# Reshaping a nanobody against MoaC

The starting design is a 117-residue nanobody with no reliably predicted way of sitting on its target, the probable cyclic pyranopterin monophosphate synthase (MoaC) of Pyrobaculum aerophilum. Every structure here is a computer model, and every effect on binding is predicted from those models, not measured.

Target sequence: MIVDISKKPDVFRYARASANADVKKCNTAVAAKAATVASRYLPFLHPLPLSATAWCKDGKFYVEGIAHWQTGVEMDVLFGVLVGLLGSGAVKIENLRVEIKQKQTTPPIIENVNTSEAPITREGDLVASAYGRMKVVNLDIVKNPVEKGHPIYAAQTAAALNAKRLCELLGGPCPSVQHFKIEIITSDSVEVRTFIKARDITPAPEALFSAGVALLTIWDMIKKYEKDENGQYPYTYISELHLD

Starting nanobody: EVQLVESGGGLVQPGGSLTLSCAASGFTFSSYWLAWYRQAPGKKRELVAGISSGGDTIYMKSVKGRFTISRDNAKNSVYLQMNSLRAEDTAVYYCAAEYGDSYIDYWGQGTLVTVSS

Modelled complex:
């Protein structure tokens, strides 16, 4: 279910997300673009008119976004970080998290600017596997239907669809997916494994992307239960996301 | 102008029962997601139970089968029936309300529940 927001007023919504990754050049243009279209990929996000900016500093990749709208923008900027890092050639991503989210009556000031992008290349095996782990406060809620639907079943579906859609965001040659498999396990955290076989072009970015989308779909479906009293996510984040 | 006022907290023996109430005013109650959170000393505030505008319920595992959340839209009230109480249920219990997004819009002041012999 896409939640009813028809009665919410427009206010300035701000969020900043980040992750650690070791990349040589940052694809900030891809990240900013991806954030603006995140609702086309994460199935329960409301569309909104997002302005986004991305940058790298000291081994971290950042996306921040602003909308004058009815809903927060934290899931959109998280998606921007994920796609931006994949577009930067990342094979290991750590601590993908919301640094801050805010609701304001006046426009926030954005001081950072987009930088140039790195070229997107695809070298590697035609079989790829990825692993992701997300820390959550309310692990039991992940196992049960919520207002939006069943988090695990929704995440499996969203991941399978998105395994074929990363090329829409990155451009260039696209793998032809021949097989996709996903496992989601709830231990002391939410863990995901994806496996992809493709023709001609490595699906390694798609293995990472589909794993990340699965975790972000779960996060979005449970986010009202994960927030602290100030509306922040101090204990909810994707701790690791990497190729096997 | 918006108020959430909890009542019904107190001291109760292990295995006992308690009913918490939250009276709401200043907003369109029937459209809001309502919840009970709790916070024990030195711990983070955590969800106990939630109920949607459509009446769908969710519970944390440690309280499922023992606690029941309900709402009365005519009285602008949300309730938590707590049965088979345990020492680890000791906390300040907060009423919370959210409309349509990822934020809690309103919090109550809290009511203390102490489970002790």
């Amino acid at each position: 279910m896409i939640v009813d927001i028809s009665k919410k007023p427009d206010v300035f919504r701000y969020a900043r997300a980040s992750a650690n990754a070791d990349v040589k050049k940052c694809n900030t243009a891809v990240a900013a673009k991806a954030a603006t279209v995140a609702s086309r990929y994460l199935p329960f996000l409301h569309p909104l008119p997002l302005s986004a900016t991305a940058w790298c500093k000291d081994g971290k990749f950042y996306v921040e976004g602003i909308a004058h709208w009815q809903t927060g923008v934290e899931m959109d900027v998280l998606f921007g970080v994920l796609v931006g890092l994949l577009g930067s050639g990342a094979v290991k991503i750590e601590n993908l998290r919301v640094e801050i989210k805010q609701k304001q009556t006046t426009p926030p000031i954005i001081e950072n600017v987009n930088t140039s992008e790195a070229p997107i290349t695809r070298e590697g095996d035609l079989v790829a596997s990825a692993y992701g782990r997300m820390k959550v406060v309310n692990l039991d809620i992940v196992k049960n239907p919520v207002e939006k639907g069943h988090p695990i079943y929704a995440a499996q579906t969203a991941a399978a669809l998105n395994a074929k859609r990363l090329c829409e965001l990155l451009g260039g040659p696209c793998p032809s997916v021949q097989h996709f498999k996903i496992e989601i396990i709830t231990s002391d955290s939410v863990e995901v494994r994806t496996f992809i076989k493709a023709r001609d072009i490595t699906p390694a970015p798609e293995a990472l992307f589909s794993a990340g989308v699965a975790l972000l779909t779960i996060w979005d479906m449970i986010k009202k239960y994960e927030k602290d009293e100030n509306g922040q996510y101090p204990y909810t984040y994707i701790s690791e996301l990497h190729l096997d | 102008e918006v108020q959430l006022v909890e009542s019904g907290g107190g001291l109760v023996q292990p295995g006992g029962s308690l009913t918490l109430s939250c009276a709401a005013s200043g907003f369109t109650f029937s459209s809001y997601w309502l919840a009970w959170y709790r916070q024990a000393p030195g711990k983070k505030r955590e969800l106990v139970a939630g109920i949607s505008s459509g009446g769908d319920t969710i519970y944390m595992k440690s309280v499922k089968g023992r606690f029941t959340i309900s709402r009365d839209n005519a009285k602008n009230s949300v309730y938590l029936q707590m049965n088979s109480l345990r020492a680890e249920d000791t906390a300040v219990y907060y009423c919370a309300a959210e409309y349509g997004d990822s934020y809690i819009d309103y919090w109550g002041q809290g009511t203390l529940v102490t489970v002790s012999s």

Residues are numbered sequentially along each chain, not by an antibody scheme. Mutations are always in the binder, mostly in its three recognition loops, CDR1 to CDR3. Each mutant is built on the running best and compared with it.

## 1. I58→L/K61→D/E98→D

With I58→L in CDR2, K61→D in the framework and E98→D in CDR3, the modelled interface deteriorates. The mutations reshape a hydrophobic side chain, reverse a charge and shorten an acid. Neither design has a dependable placement, so contacts cannot explain the result. The start remains the running best.

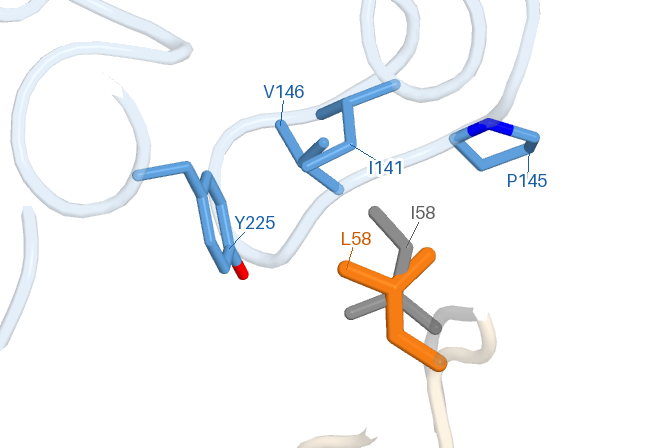
The I58→L site with target I141, P145, V146 and Y225, showing the old side chain in gray, the new in orange and target residues in blue. Dashes in these pictures mark polar contacts in a single prediction; a bond that most other predictions lack is treated as absent in the text.

## 2. I58→L/K61→D

I58→L/K61→D improves the modelled interface and becomes the running best. The nanobody now takes a defined position, with L58 against the hydrophobic side chains of target I141 and Y225. Binder D61 forms a salt bridge with target K143 and a backbone hydrogen bond to target D140, despite their like charges.

Only E98→D separates this mutant from the previous one, so shortening that acid is the harmful step, perhaps through lost reach.

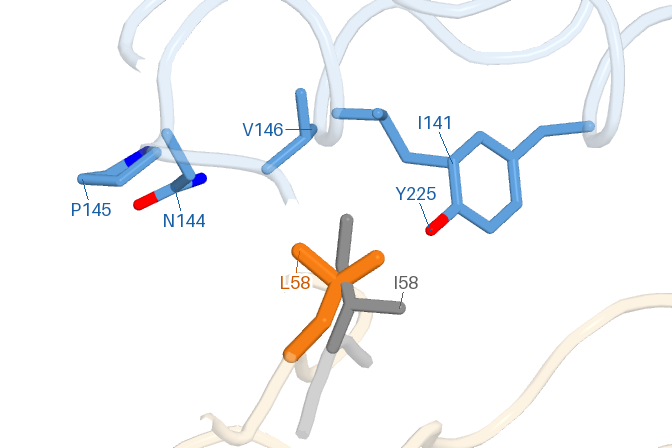
I58→L beside target I141, N144, P145, V146 and Y225.

## 3. D101→E/S102→D/I104→L

The modelled interface deteriorates under the CDR3 mutations D101→E/S102→D/I104→L, which are dropped. Beforehand, binder D101 forms salt bridges with target K148 and K223, while S102 only grazes the target and I104 makes no lasting contact. Afterwards the whole placement is uncertain, and no single mutation can be blamed.

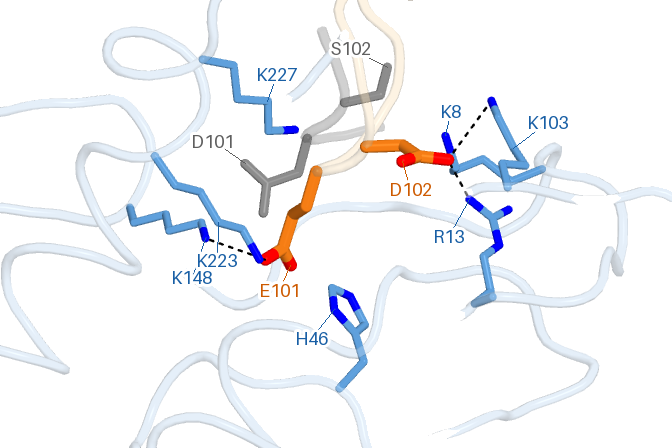
D101→E and S102→D with target K8, R13, K148, K223 and K227.

## 4. D56→S/S102→D

Pairing D56→S in CDR2 with S102→D improves the modelled interface slightly, and both are kept. Position 56 has no stable partner either way. Binder D102, however, forms salt bridges with target K8, R13 and K101, plus backbone hydrogen bonds to K101 and K227. An acid plausibly suits this basic cluster, although the gain is small and belongs to the pair.

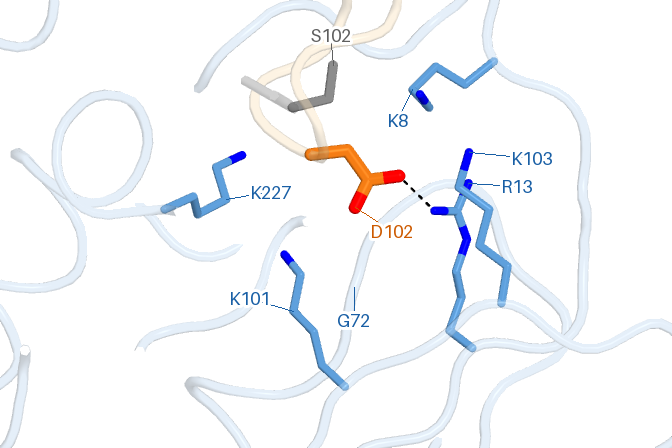
S102→D among target K8, R13, G72, K101, K103 and K227.

## 5. S56→D/D101→E/D102→S

After S56→D/D101→E/D102→S, the modelled interface deteriorates, and mutant 4 stays the running best. There, binder D101 touches target V3 and pairs with K148, while D102 engages the basic cluster; here no placement is trustworthy. This sequence is simply mutant 2 with E101, so the longer acid appears poorly tolerated in this background.

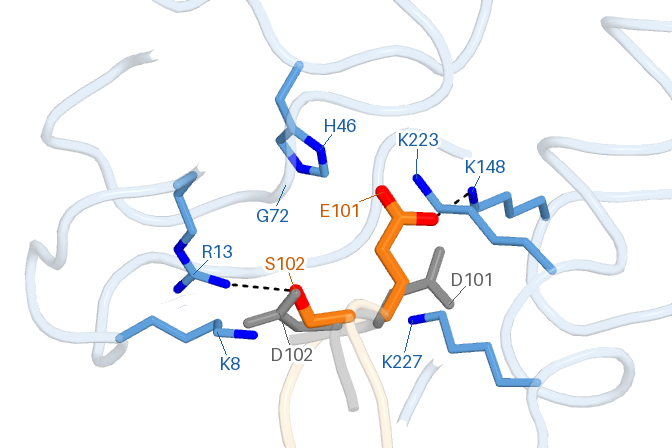
D101→E and D102→S near target K8, R13, K148 and K223.

## 6. S56→D/L58→W/D102→S

S56→D/L58→W/D102→S makes the modelled interface deteriorate sharply and is discarded. Binder L58 rests on target Y225 in the running best, but the mutant cannot be placed reliably. The changes at 56 and 102 merely undo a slight gain, which points to W58. Its large indole ring may not fit where leucine does.

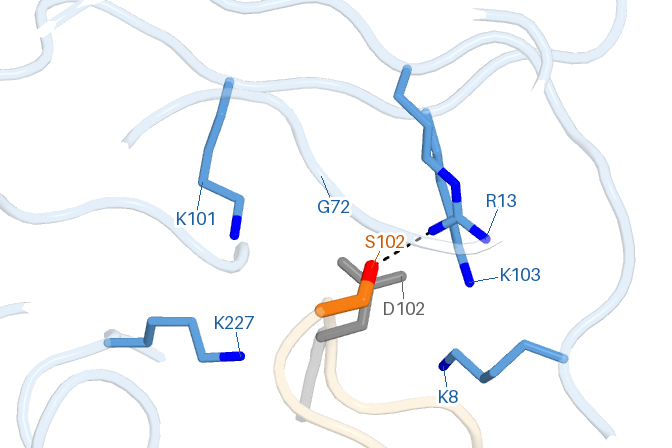
D102→S with target K8, R13, G72, K101, K103 and K227.

## 7. S56→Y/L58→V/D102→S

The modelled interface holds roughly steady with S56→Y/L58→V/D102→S, so mutant 4 is retained. Binder Y56 gains contact with target P145, V146 and E147, and the compact V58 touches I141 and Y225. Binder S102 hydrogen-bonds to target K8 but gives up the aspartate's salt bridges. The gains and losses may cancel.

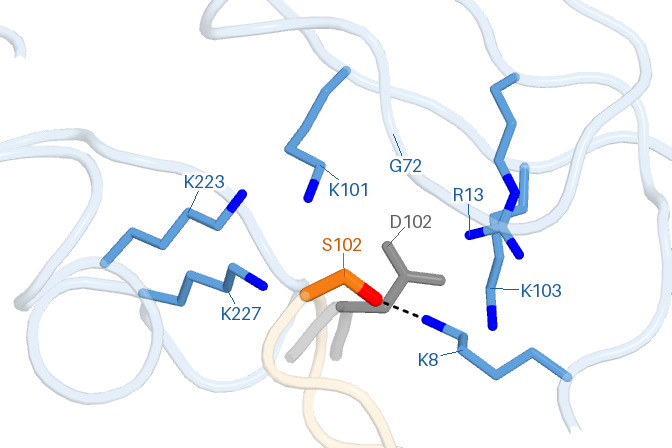
D102→S surrounded by target K8, R13, K101, K223 and K227.

## 8. S56→D/Y99→W/D102→S

With S56→D/Y99→W/D102→S, the modelled interface deteriorates severely, and nothing is kept. In the running best, CDR3 residue Y99 lies along target I5, K7 and K8, hydrogen-bonding to the backbone of K7. The mutant has no clear docking position. It differs from mutant 2 only by W99, suggesting that tyrosine's shape or hydroxyl matters here.

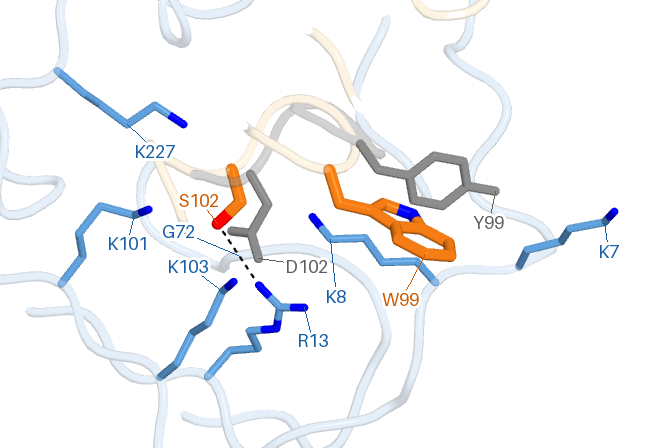
Y99→W and D102→S with target K7, K8, R13 and K101.

## 9. W33→D/G50→Y/L58→V/Y103→W

W33→D/G50→Y/L58→V/Y103→W improves the modelled interface greatly, giving a new running best. In CDR1, W33 had lain against target K224 and Y225. D33 instead forms a salt bridge with K224, though it sits near the like-charged target E147. In CDR2, Y50 now covers K224 and Y225, where glycine made no steady contact, and V58 touches target I141 as well as Y225.

In CDR3, W103 lies along target K101, Q102 and K103 and hydrogen-bonds to the backbone of N230, whereas tyrosine bonded to that of Q102. One reading is that Y50 takes over the aromatic packing and frees position 33 for a charge pair, but no mutation is tested alone.

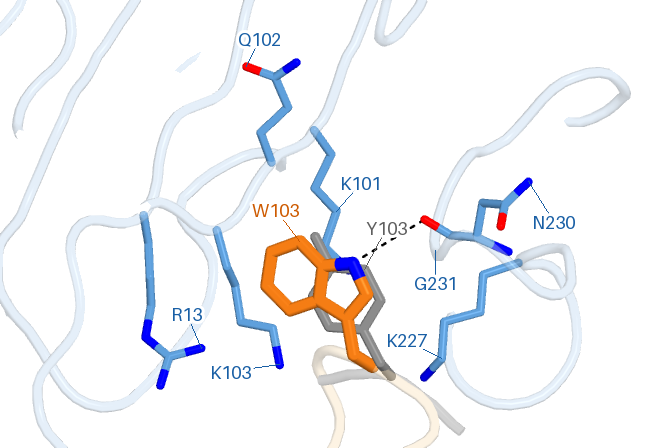
Y103→W beside target K101, Q102, K103, N230 and G231.

## 10. D61→K/G100→N/W103→Y

The modelled interface deteriorates on making D61→K/G100→N/W103→Y, leaving mutant 9 in place. Binder K61 loses the aspartate's hydrogen bond to target D140, and Y103 bonds to the backbone of target K101 through K103 instead of N230. In CDR3, N100 reaches target V3 and the backbone of D4, while neighbouring Y99 loses contact with D4 and I5. A side chain at 100 may crowd Y99, though the effect is not isolated.

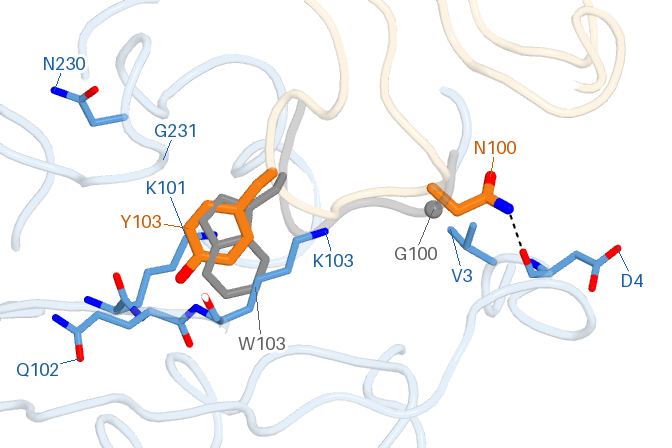
G100→N and W103→Y with target V3, D4, K101, Q102 and K103.

## 11. D61→K/Y99→W/W103→Y

Under D61→K/Y99→W/W103→Y the modelled interface deteriorates, and the set is dropped. Binder K61 and Y103 behave much as in the previous mutant. W99 stays on target K7 and K8 and reaches P9, but lacks tyrosine's hydrogen bond to D4 and its packing on D4 and I5. Both mutants lose that grip, a possible common cause, although they also share two mutations.

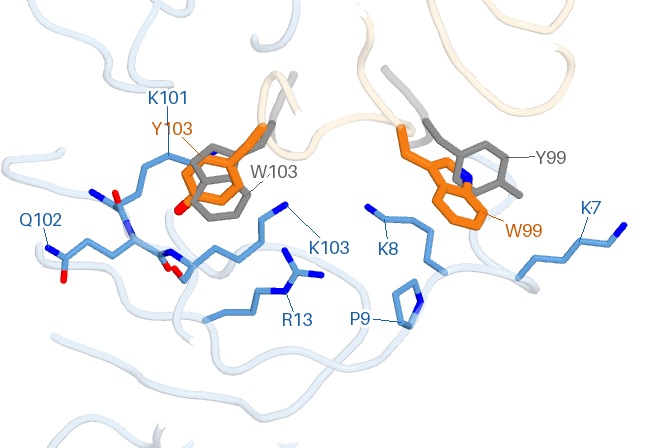
Y99→W and W103→Y near target K7, K8, P9, K101, Q102 and K103.

## 12. D61→K/D101→E

With D61→K/D101→E the modelled interface improves, and this becomes the running best. Binder E101 keeps the aspartate's contacts, including salt bridges with target K148 and K223. K61 touches target D140, losing a hydrogen bond but removing a like-charge pairing. Elsewhere, binder S52 gains a hydrogen bond to target E147, and Y99 one to the backbone of target K7.

Reduced repulsion or longer reach could help. Yet both mutations also appear in mutants that fare worse, so their value probably depends on context.

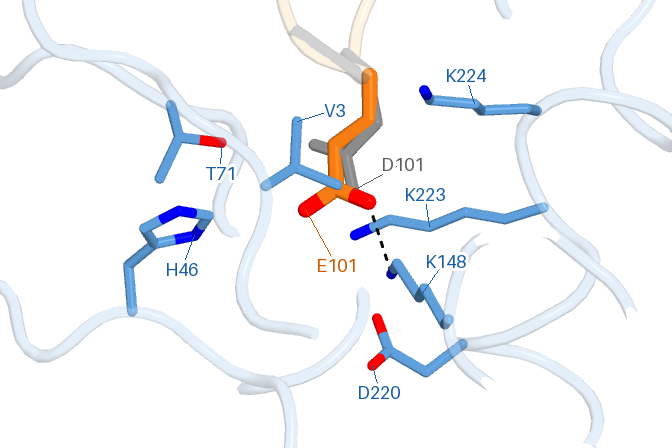
D101→E among target V3, K148, D220, K223 and K224.

## 13. S52→H/S56→N

The CDR2 pair S52→H/S56→N leaves the modelled interface about the same and is not adopted. Binder H52 keeps the hydrogen bond to target E147, adds one to Y225 and lies against K224, while N56 finds no steady partner. Binder D102 loses its salt bridges with target K8 and R13, possibly offsetting those gains.

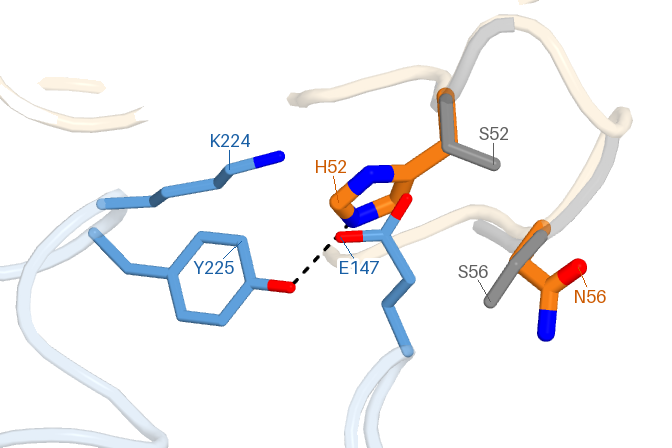
S52→H and S56→N with target E147, K224 and Y225.

## 14. S56→N/W103→F

Little changes in the modelled interface with S56→N/W103→F, so mutant 12 stays. Binder N56 hydrogen-bonds to the backbone of target E147, a residue that serine only brushes. F103 touches the same target residues as tryptophan: K101, Q102, K103, N230 and G231. A smaller aromatic ring seems sufficient for this surface.

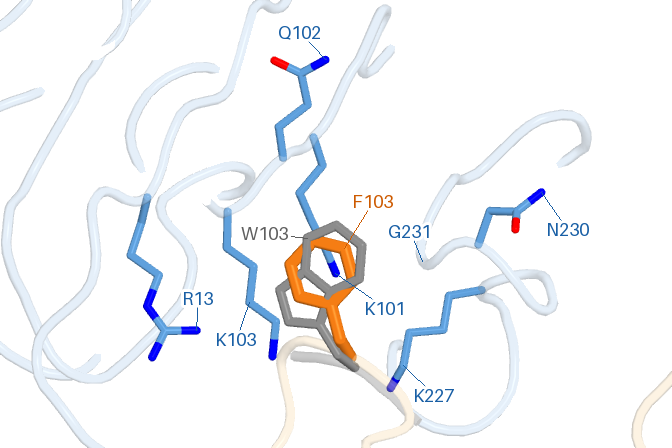
W103→F beside target K101, Q102, K103, N230 and G231.

## 15. S52→H

S52→H alone leaves the modelled interface essentially unchanged and is not carried forward. Histidine trades serine's hydrogen bond to target E147 for one to Y225 and packs against both. Meanwhile binder S31 and Y99 lose hydrogen bonds to target K7. A side chain can gain contacts locally without benefiting the whole interface.

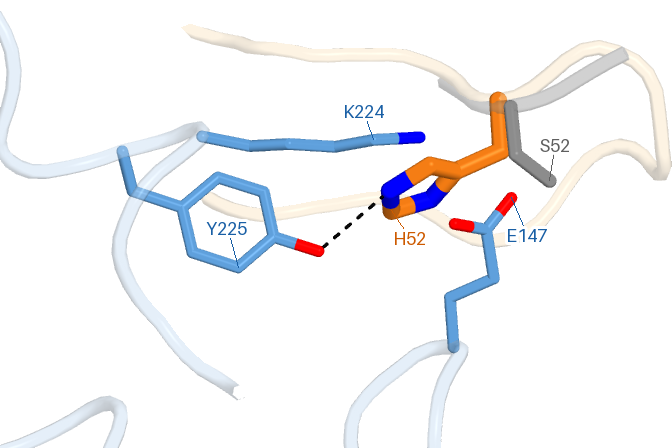
S52→H next to target E147, K224 and Y225.

## 16. S52→N/S56→N

With S52→N/S56→N, the modelled interface stays about level, and the running best is unchanged. Binder N52 hydrogen-bonds to target E147 just as serine does, and N56 makes no persistent contact. Exchanging small polar side chains here appears to preserve the same chemistry.

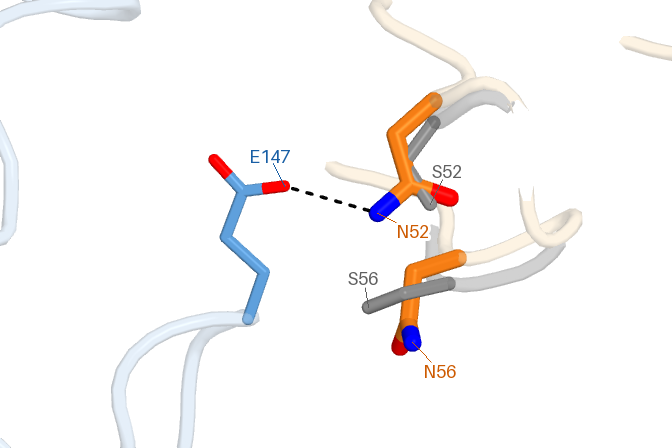
S52→N and S56→N with target E147.

## The resulting design and what the target wants

The overall best is mutant 12, whose modelled interface is far better than the start's and is predicted with confidence. It carries W33→D/G50→Y/D56→S/I58→V/D101→E/S102→D/Y103→W, with position 61 back at its original lysine.

Final nanobody: EVQLVESGGGLVQPGGSLTLSCAASGFTFSSYDLAWYRQAPGKKRELVAYISSGGSTVYMKSVKGRFTISRDNAKNSVYLQMNSLRAEDTAVYYCAAEYGEDWIDYWGQGTLVTVSS

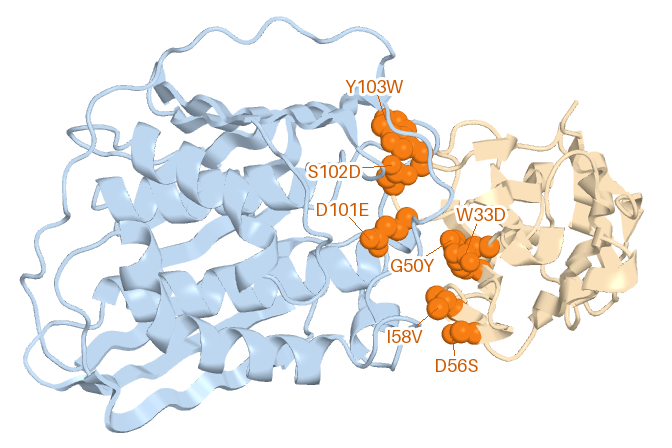
The whole final complex, with the target pale blue, the binder pale orange and side chains that differ from the start as orange spheres.

The predictions favor acidic side chains facing this lysine-rich site. In CDR3, E98 pairs with target K227, E101 with K148 and K223, D102 with K8 and R13, and D105 with K8. From CDR1, D33 pairs with target K224.

They also favor well-sized packing groups: tyrosine at binder 99 along target D4 to K8, an aromatic ring at 103 over target K101 to K103, tyrosine at 50 on target K224 and Y225, and a compact aliphatic residue at 58 against target I141 and Y225. Binder positions 52 and 56 accept several polar side chains without clear gain.

The models argue against tryptophan at 58 or 99, shortening E98 and, less certainly, replacing G100. The preferred acid length at 101 appears to depend on the rest of the binder, so it is best judged together with the other mutations.